Designing a minibinder for a VapC45 PIN like domain-containing protein

The starting design is a helical minibinder of 63 residues that rests its first and third helices against a VapC45 PIN like domain-containing protein from Actinomycetes. All structures and binding outcomes here are computed, and none has been measured.

Target, possibly one domain of the full protein: MPPEFFLDRNLGRRVAEGLRALGWIVHRIGDVFPDDGQDVPDEEWITHGLDRSWVPLSKDGRIKTRDLEIQPVQERGAVLFYLDNQQLRSIEMVERLHARRDAIHRAIVRGGPAAYAVRQDRIERTWP

Starting design: NEEEEEERYFNEYIRLLAEAPEYKRLGKAEEYKEKLEAFLKKYPGVPHAREDYERLWRSFLAQ

The two are predicted to dock like this:
Amino acid sequence: MPPEFFLDRNLGRRVAEGLRALGWIVHRIGDVFPDDGQDVPDEEWITHGLDRSWVPLSKDGRIKTRDLEIQPVQERGAVLFYLDNQQLRSIEMVERLHARRDAIHRAIVRGGPAAYAVRQDRIERTWP
Amino acid sequence: NEEEEEERYFNEYIRLLAEAPEYKRLGKAEEYKEKLEAFLKKYPGVPHAREDYERLWRSFLAQ
């Protein structure tokens, strides 16, 4: 079964559409929560997705530094990915994610608990 | 308008990225590069278009 991803609101609709065009199975918190997912706490959307076996994908890495928000990942032995670069255009976000797709899939199979920064040339486990 | 051009640019960029593996598999590198050059010329007002072109080409070569 291919992995399904759950995208943080800050990644945007265009990133979701681009990944889908590249064959990814993607859910947006804006399609699941009211008001386009505005003001949904990270713990809440992460928990929601993990209970459905969706892999959380965030634009920033603050989640790994906040015990409340990383706890759903830790408790489920799950894997979370993030870009940790606020300067990326939508095209750059899609391309970086897609370029690292094999490494992302391997990390998902390996299992967690883990959080990975998706860099230009590699993924890097940054938590725990 | 500007929003429509941005959406067309994004969609075409993603299409080029999606097509790259097939062009690589068929040995059609020259044809793919011609598509990338046409893409770059089609959008002369788009910031960073040359960087985007170069990144697509590097991605193709790395496959």
């Amino acid at each position: 079964m291919p992995p399904e991803f759950f995208l943080d609101r800050n990644l945007g609709r265009r990133v979701a559409e681009g990944l889908r065009a590249l064959g990814w199975i993607v859910h947006r918190i804006g399609d699941v929560f009211p008001d386009d997912g505005q003001d949904v706490p990270d713990e809440e959307w992460i928990t929601h997705g993990l209970d459905r076996s969706w892999v959380p994908l965030s634009k920033d890495g603050r989640i790994k530094t906040r015990d409340l928000e990383i706890q759903p990942v830790q408790e489920r032995g799950a894997v979370l990915f993030y870009l940790d670069n606020q300067q990326l255009r939508s095209i750059e976000m899609v391309e970086r994610l897609h370029a690292r797709r094999d490494a992302i899939h391997r990390a998902i199979v390996r299992g967690g608990p883990a959080a990975y920064a998706v860099r230009q040339d590699r993924i890097e486990r940054t938590w725990p | 308008n500007e929003e429509e051009e941005e959406e067309r640019y994004f969609n075409e960029y993603i299409r080029l990225l999606a097509e790259a593996p097939e062009y690589k598999r068929l040995g059609k590198a020259e044809e793919y590069k011609e598509k990338l050059e046409a893409f770059l010329k089609k959008y002369p007002g788009v910031p960073h278009a040359r960087e985007d072109y170069e990144r697509l080409w590097r991605s193709f070569l790395a496959q």

Binder helix 1 supplies the hydrophobic face. Its F10 lies against target R14, G18, S90, I91 and V94, while I14 covers target G18, L22 and V94. Binder Y9 and Y13 lean on target I91, Y13 hydrogen-bonds to target E95, and L17 meets target L22 and E95. Binder H48, in a loop, and D52, in helix 3, engage target R89. Binder R55 forms a salt bridge with target E95 but also sits near the positive R89.

Each round edits the reference, meaning the best design so far.

1. Problem: Categorise A18G+R55I as predicted to be affinity-enhancing, affinity-reducing or affinity-neutral. Solution: Affinity-enhancing in the model. In helix 3, I55 still rests on target E95, giving up the salt bridge but removing a positive charge beside target R89. Binder S59 replaces Y13 as the hydrogen-bond partner of E95, and position 18 still only grazes target L22. Relief of repulsion may explain the gain, though neither edit is isolated. Both are carried forward.

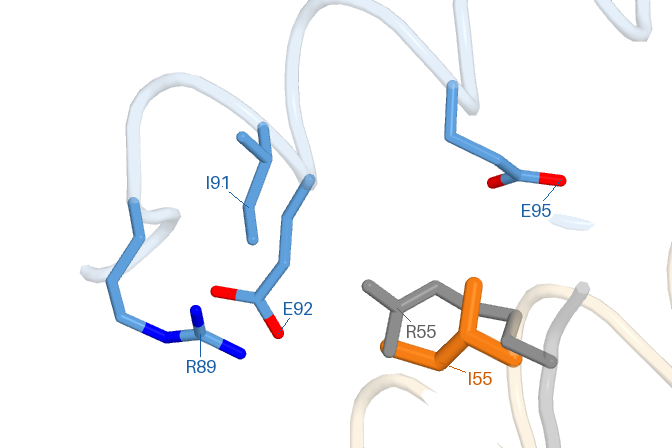
R55I among target R89, I91, E92 and E95, with the old side chain gray, the new one orange and target residues blue. The close-ups each come from a single predicted structure, whose polar contacts are dashed; the text follows the consensus of the predictions, so the two can differ.

2. Problem: Following E7D, how does the binder compare with the reference? Solution: It is predicted to bind comparably. In helix 1, E7 only brushes target R14, whereas the shorter D7 forms a salt bridge with it. Competition from water may leave such a pair worth little. The reference stays.

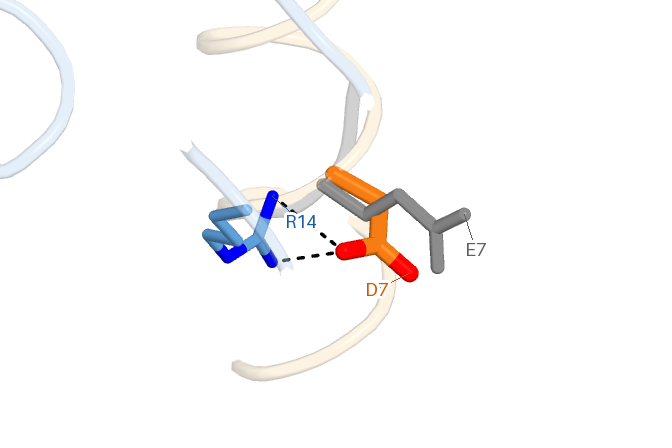
E7D beside target R14.

3. Problem: Would the I55N variant be preferred over the reference for engaging the target? Solution: No; neither is predicted to bind better. Isoleucine sits against target E95, while the polar N55 only skims target E92, E95 and Q120, and binder S59 loses its hydrogen bond. Neither that packing nor that bond seems essential. I55 is retained.

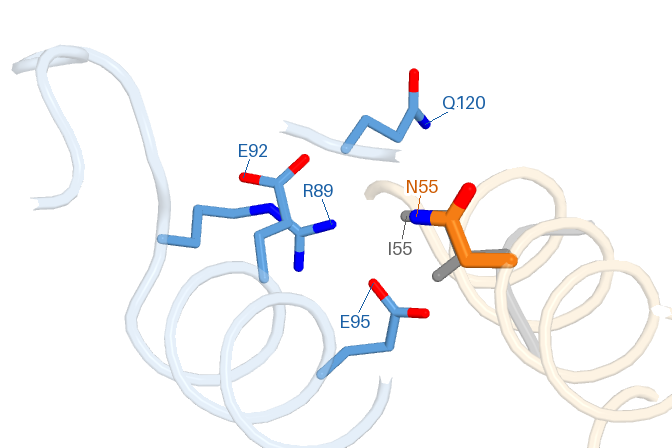
I55N with target R89, E92, E95 and Q120.

4. Problem: Is I14W+P21E expected to enhance affinity, reduce it or leave it unchanged? Solution: It is expected to reduce affinity. In helix 1, W14 keeps target G18 and V94 but trades L22 for A21 and I91, while binder F10 loses target G18. New salt bridges, from binder E21 to target R101 and from binder E6 and E7 to target R14, do not rescue the variant. The bulky indole may unsettle the packing, although P21E could contribute. Neither edit is kept.

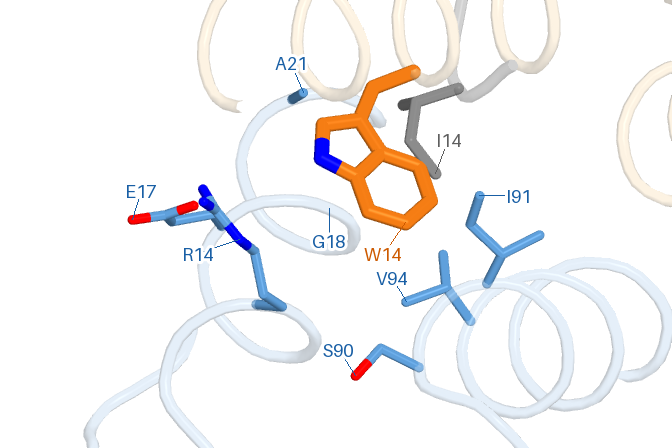
I14W with target G18, A21, I91 and V94.

5. Problem: Following F10Q+L17R, how does binding compare with the reference? Solution: It is predicted to be far worse. In the reference, binder F10 covers target R14, G18, S90 and I91, and binder L17 meets target V94, E95 and H98. The variant cannot be placed reliably, so its contacts are unknown. Two polar replacements plausibly spoil the hydrophobic face of helix 1, and both are dropped.

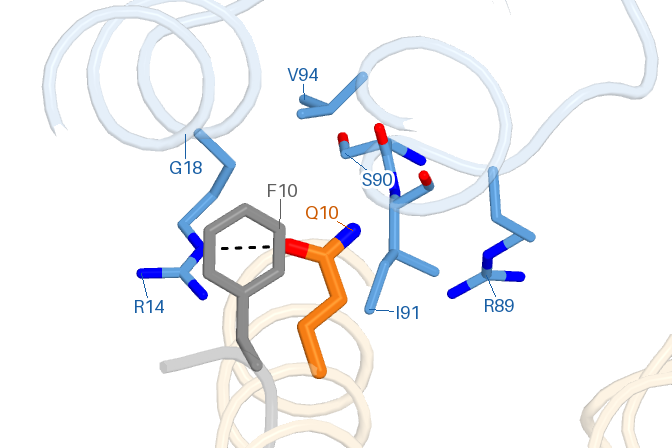
F10Q with target R14, G18, S90 and I91.

6. Problem: Would F10S+I55R be preferred over the reference? Solution: No, the reference is predicted to bind far better. The small S10 hardly reaches target R14 and I91, which the ring covers. R55 forms salt bridges with target E92 and E95 but returns a positive charge to the vicinity of target R89, and binder L17 loses target V94 and H98. Lost packing and renewed repulsion may both matter.

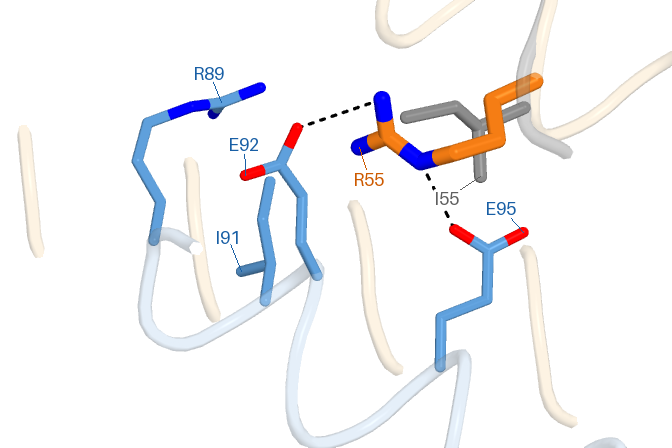
I55R with target R89, I91, E92 and E95.

7. Problem: Categorise the predicted effect of E3W+I14F on affinity: enhancing, reducing or neutral. Solution: Strongly reducing, as modelled. Position 3 has no lasting target contact before or after. F14 retains target G18, L22 and V94 and adds I91, but binder L17 exchanges target V94 and H98 for L22, and binder Y13 leaves target E95. As in round 4, an aromatic at position 14 may displace its neighbours, though it is not tested alone. The reference stands.

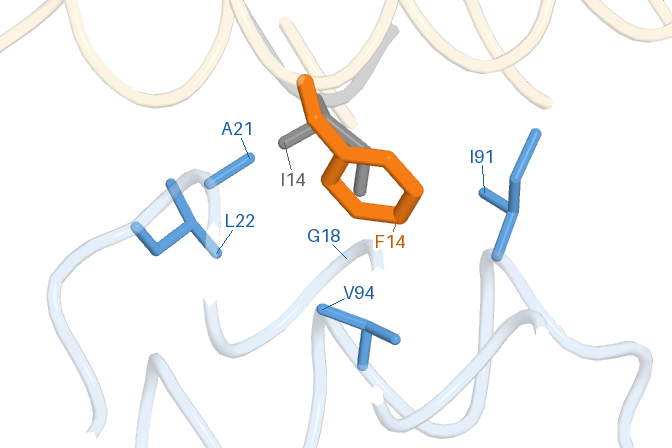
I14F with target G18, A21, L22, I91 and V94.

8. Problem: Following D52E+I55K, how does the binder compare with the reference? Solution: It is computed to bind far worse. In helix 3, E52 preserves the salt bridge to target R89 and adds contact with I91, while K55 gains a salt bridge to target E95. However, binder Y13 and L17 each lose some packing, and S59 loses its hydrogen bond. The longer charged side chains may disturb the surrounding fit, but the contacts do not clearly explain so large a drop. Both edits are discarded.

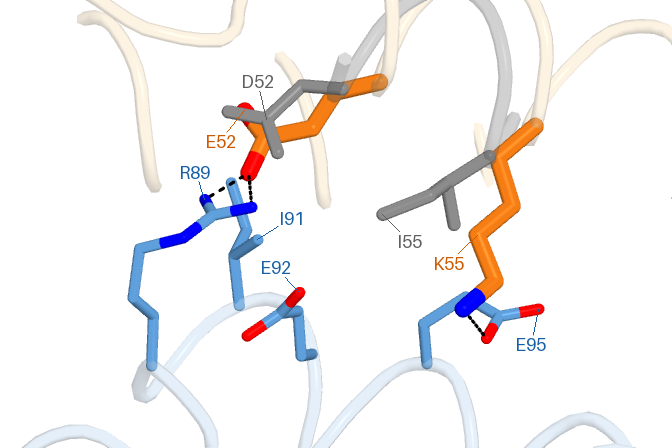
D52E+I55K with target R89, I91, E92 and E95.

9. Problem: Would E7W+F10L be preferred for engaging the target? Solution: No, the reference is expected to bind far better. W7 settles against target R14, which E7 scarcely reaches. L10 holds target R14 and I91 but loses G18 and S90, and binder Y13 leaves target E95. Leucine may be too small to replace the broad ring, although W7 could share the cost.

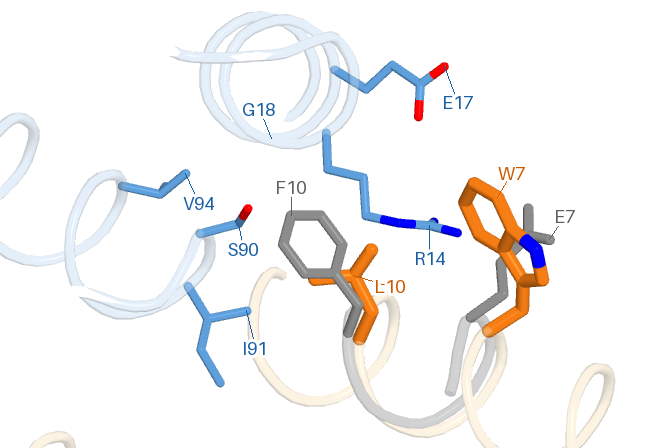
E7W+F10L with target R14, E17, G18, S90 and I91.

10. Problem: Is F10Q+D52G predicted to be affinity-enhancing, affinity-reducing or affinity-neutral? Solution: Strongly affinity-reducing in the prediction. No dependable bound arrangement emerges. The edits remove both the helix 1 ring that lies on target I91 and the helix 3 acid that pairs with target R89, and glycine may also loosen its helix. The reference is unchanged.

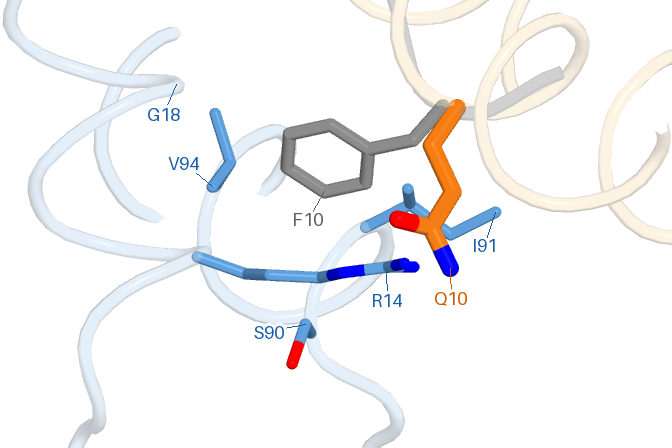
F10Q laid onto the reference pose, with target R14, G18, S90, I91 and V94.

11. Problem: Following Y13M, how does the binder compare with the reference? Solution: It is predicted to bind better. In helix 1, tyrosine touches target I91 and E95, whereas methionine keeps only I91. Binder E51 gains a salt bridge to target R89 and I55 reaches target E92, although F10 loses target G18. A flexible, nonpolar side chain may suit I91 while letting helix 3 settle more favourably. Y13M joins A18G+R55I in the new reference.

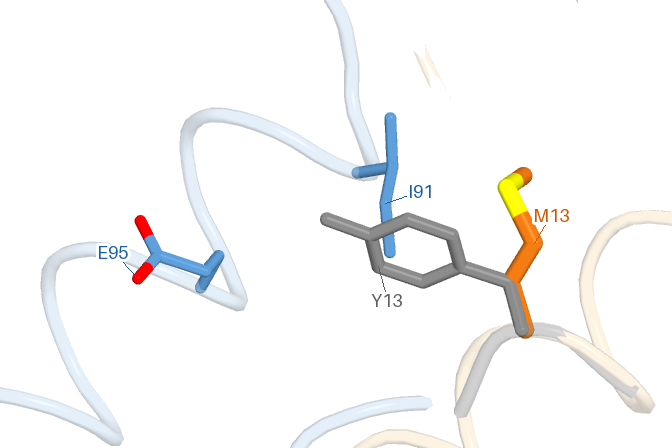
Y13M with target I91 and E95.

12. Problem: Would the E51Q variant be preferred over the reference? Solution: No; their predicted binding is about equal. In helix 3, E51 pairs with target R89 but lies near the negative target E92. The neutral Q51 gives up both attraction and repulsion, which may roughly cancel. E51 stays.

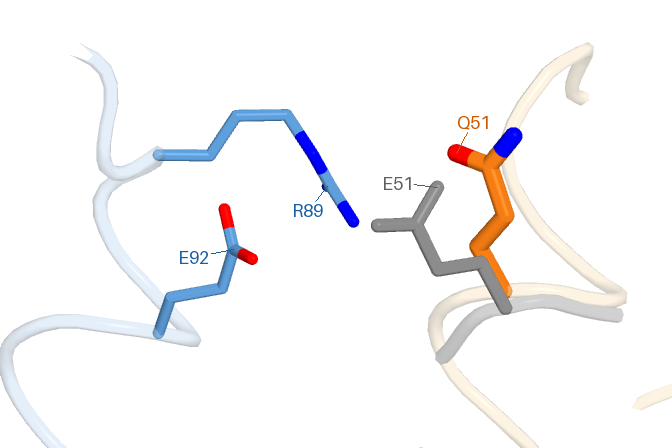
E51Q with target R89 and E92.

13. Problem: Categorise I55N+S59K by expected affinity: enhancing, reducing or neutral. Solution: A large reduction is expected. In helix 3, N55 loses the close fit against target E92 and E95. K59 touches E95 without serine's hydrogen bond, and binder E51 loses its bridge to target R89. Since I55N alone is tolerated in round 3, suspicion falls on the long lysine or the combination, though that round precedes Y13M. Neither edit is adopted.

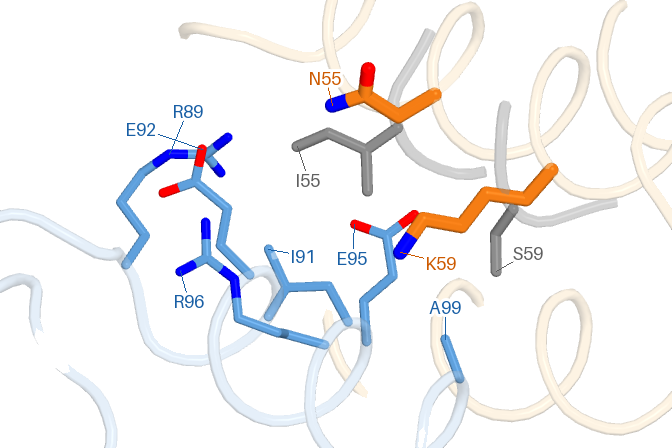
I55N+S59K with target R89, E92, E95, R96 and A99.

14. Problem: Following F10L+I14L, how does binding compare with the reference? Solution: It is modelled as far worse. L10 keeps target R14 but loses S90 and I91, while L14 leaves target L22 and V94 for glancing contacts around G18. The binder shifts, its E7 and N11 gaining polar contacts with target R14 as its L17 and S59 leave target E95. Both replacements are hydrophobic, so shape appears to matter too. The reference holds.

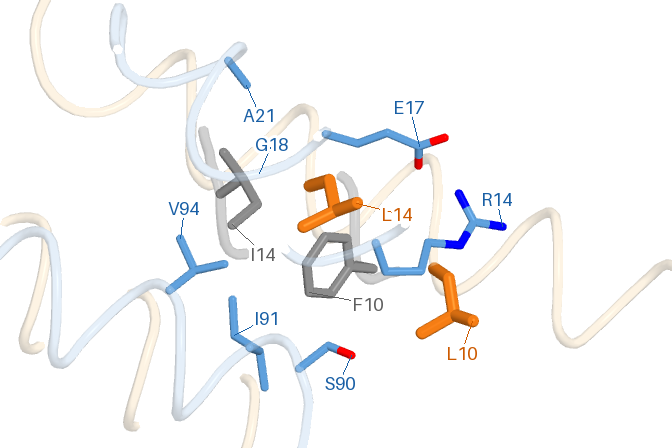
F10L+I14L with target R14, G18, A21, S90, I91 and V94.

15. Problem: Would H48Q be preferred for engaging the target? Solution: No; neither design is expected to bind better. Histidine and glutamine both lie against target R89 from the binder's loop, suggesting that this contact does not need a ring. H48 remains.

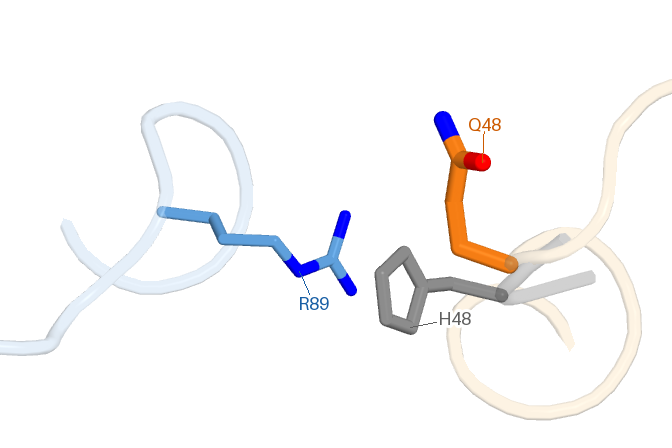
H48Q beside target R89.

16. Problem: Is I14M+D52W predicted to enhance affinity, reduce it or leave it unchanged? Solution: It is predicted to reduce affinity sharply. The variant has no trustworthy placement on the target. Methionine replaces the branched side chain that fits target G18, L22 and V94, and tryptophan removes the charge that pairs with target R89. Either change could be responsible, and neither is kept.

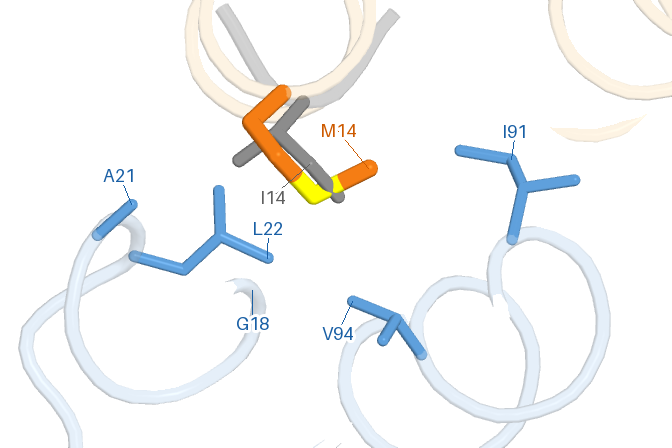
I14M with target G18, A21, L22, I91 and V94.

17. Problem: Following F10I+D52T, how does the binder compare with the reference? Solution: It is predicted to bind far worse. Its position is too uncertain to assign contacts. Isoleucine probably cannot span target R14, S90 and I91 as the ring does, and threonine cannot form a salt bridge with target R89. Their separate costs are unknown, and the reference stays.

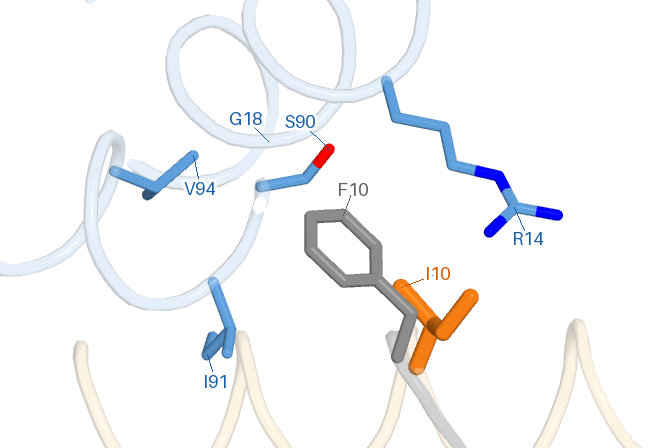
F10I with target R14, G18, S90, I91 and V94.

The best design overall carries Y13M+A18G+R55I. It has a confidently modelled interface and is predicted to bind far better than the start.

Final design: NEEEEEERYFNEMIRLLGEAPEYKRLGKAEEYKEKLEAFLKKYPGVPHAREDYEILWRSFLAQ

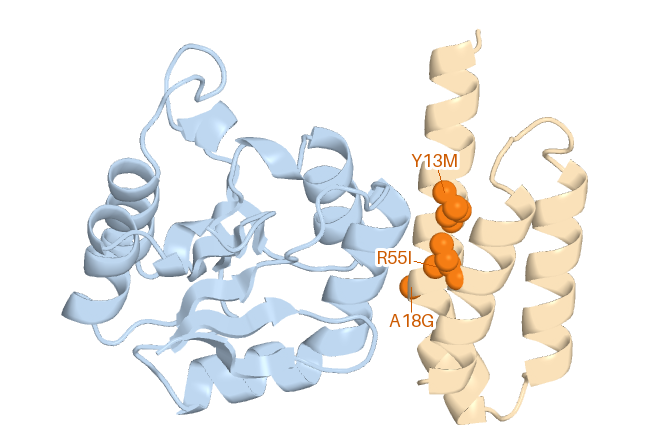
The final complex, with the target pale blue, the binder pale orange and the side chains that differ from the start as orange spheres.

Against this target, the predictions favour a closely fitted hydrophobic face on binder helix 1. This means phenylalanine at 10 against target R14, S90 and I91, methionine at 13 on target I91, isoleucine at 14 over target G18, L22 and V94, and leucine at 17 against target V94, E95 and H98. On helix 3 they favour aspartate at 52 for target R89 and an uncharged residue at 55, with binder R58 and the small S59 engaging target E95. Binder positions 7, 48 and 51 tolerate the mild replacements tried.

The predictions disfavour variants that replace F10, I14 or D52, or that put a positive charge at 17, 55 or 59, although all of this evidence comes from paired edits. Above all, they argue against trading well-fitted hydrophobic packing for extra salt bridges.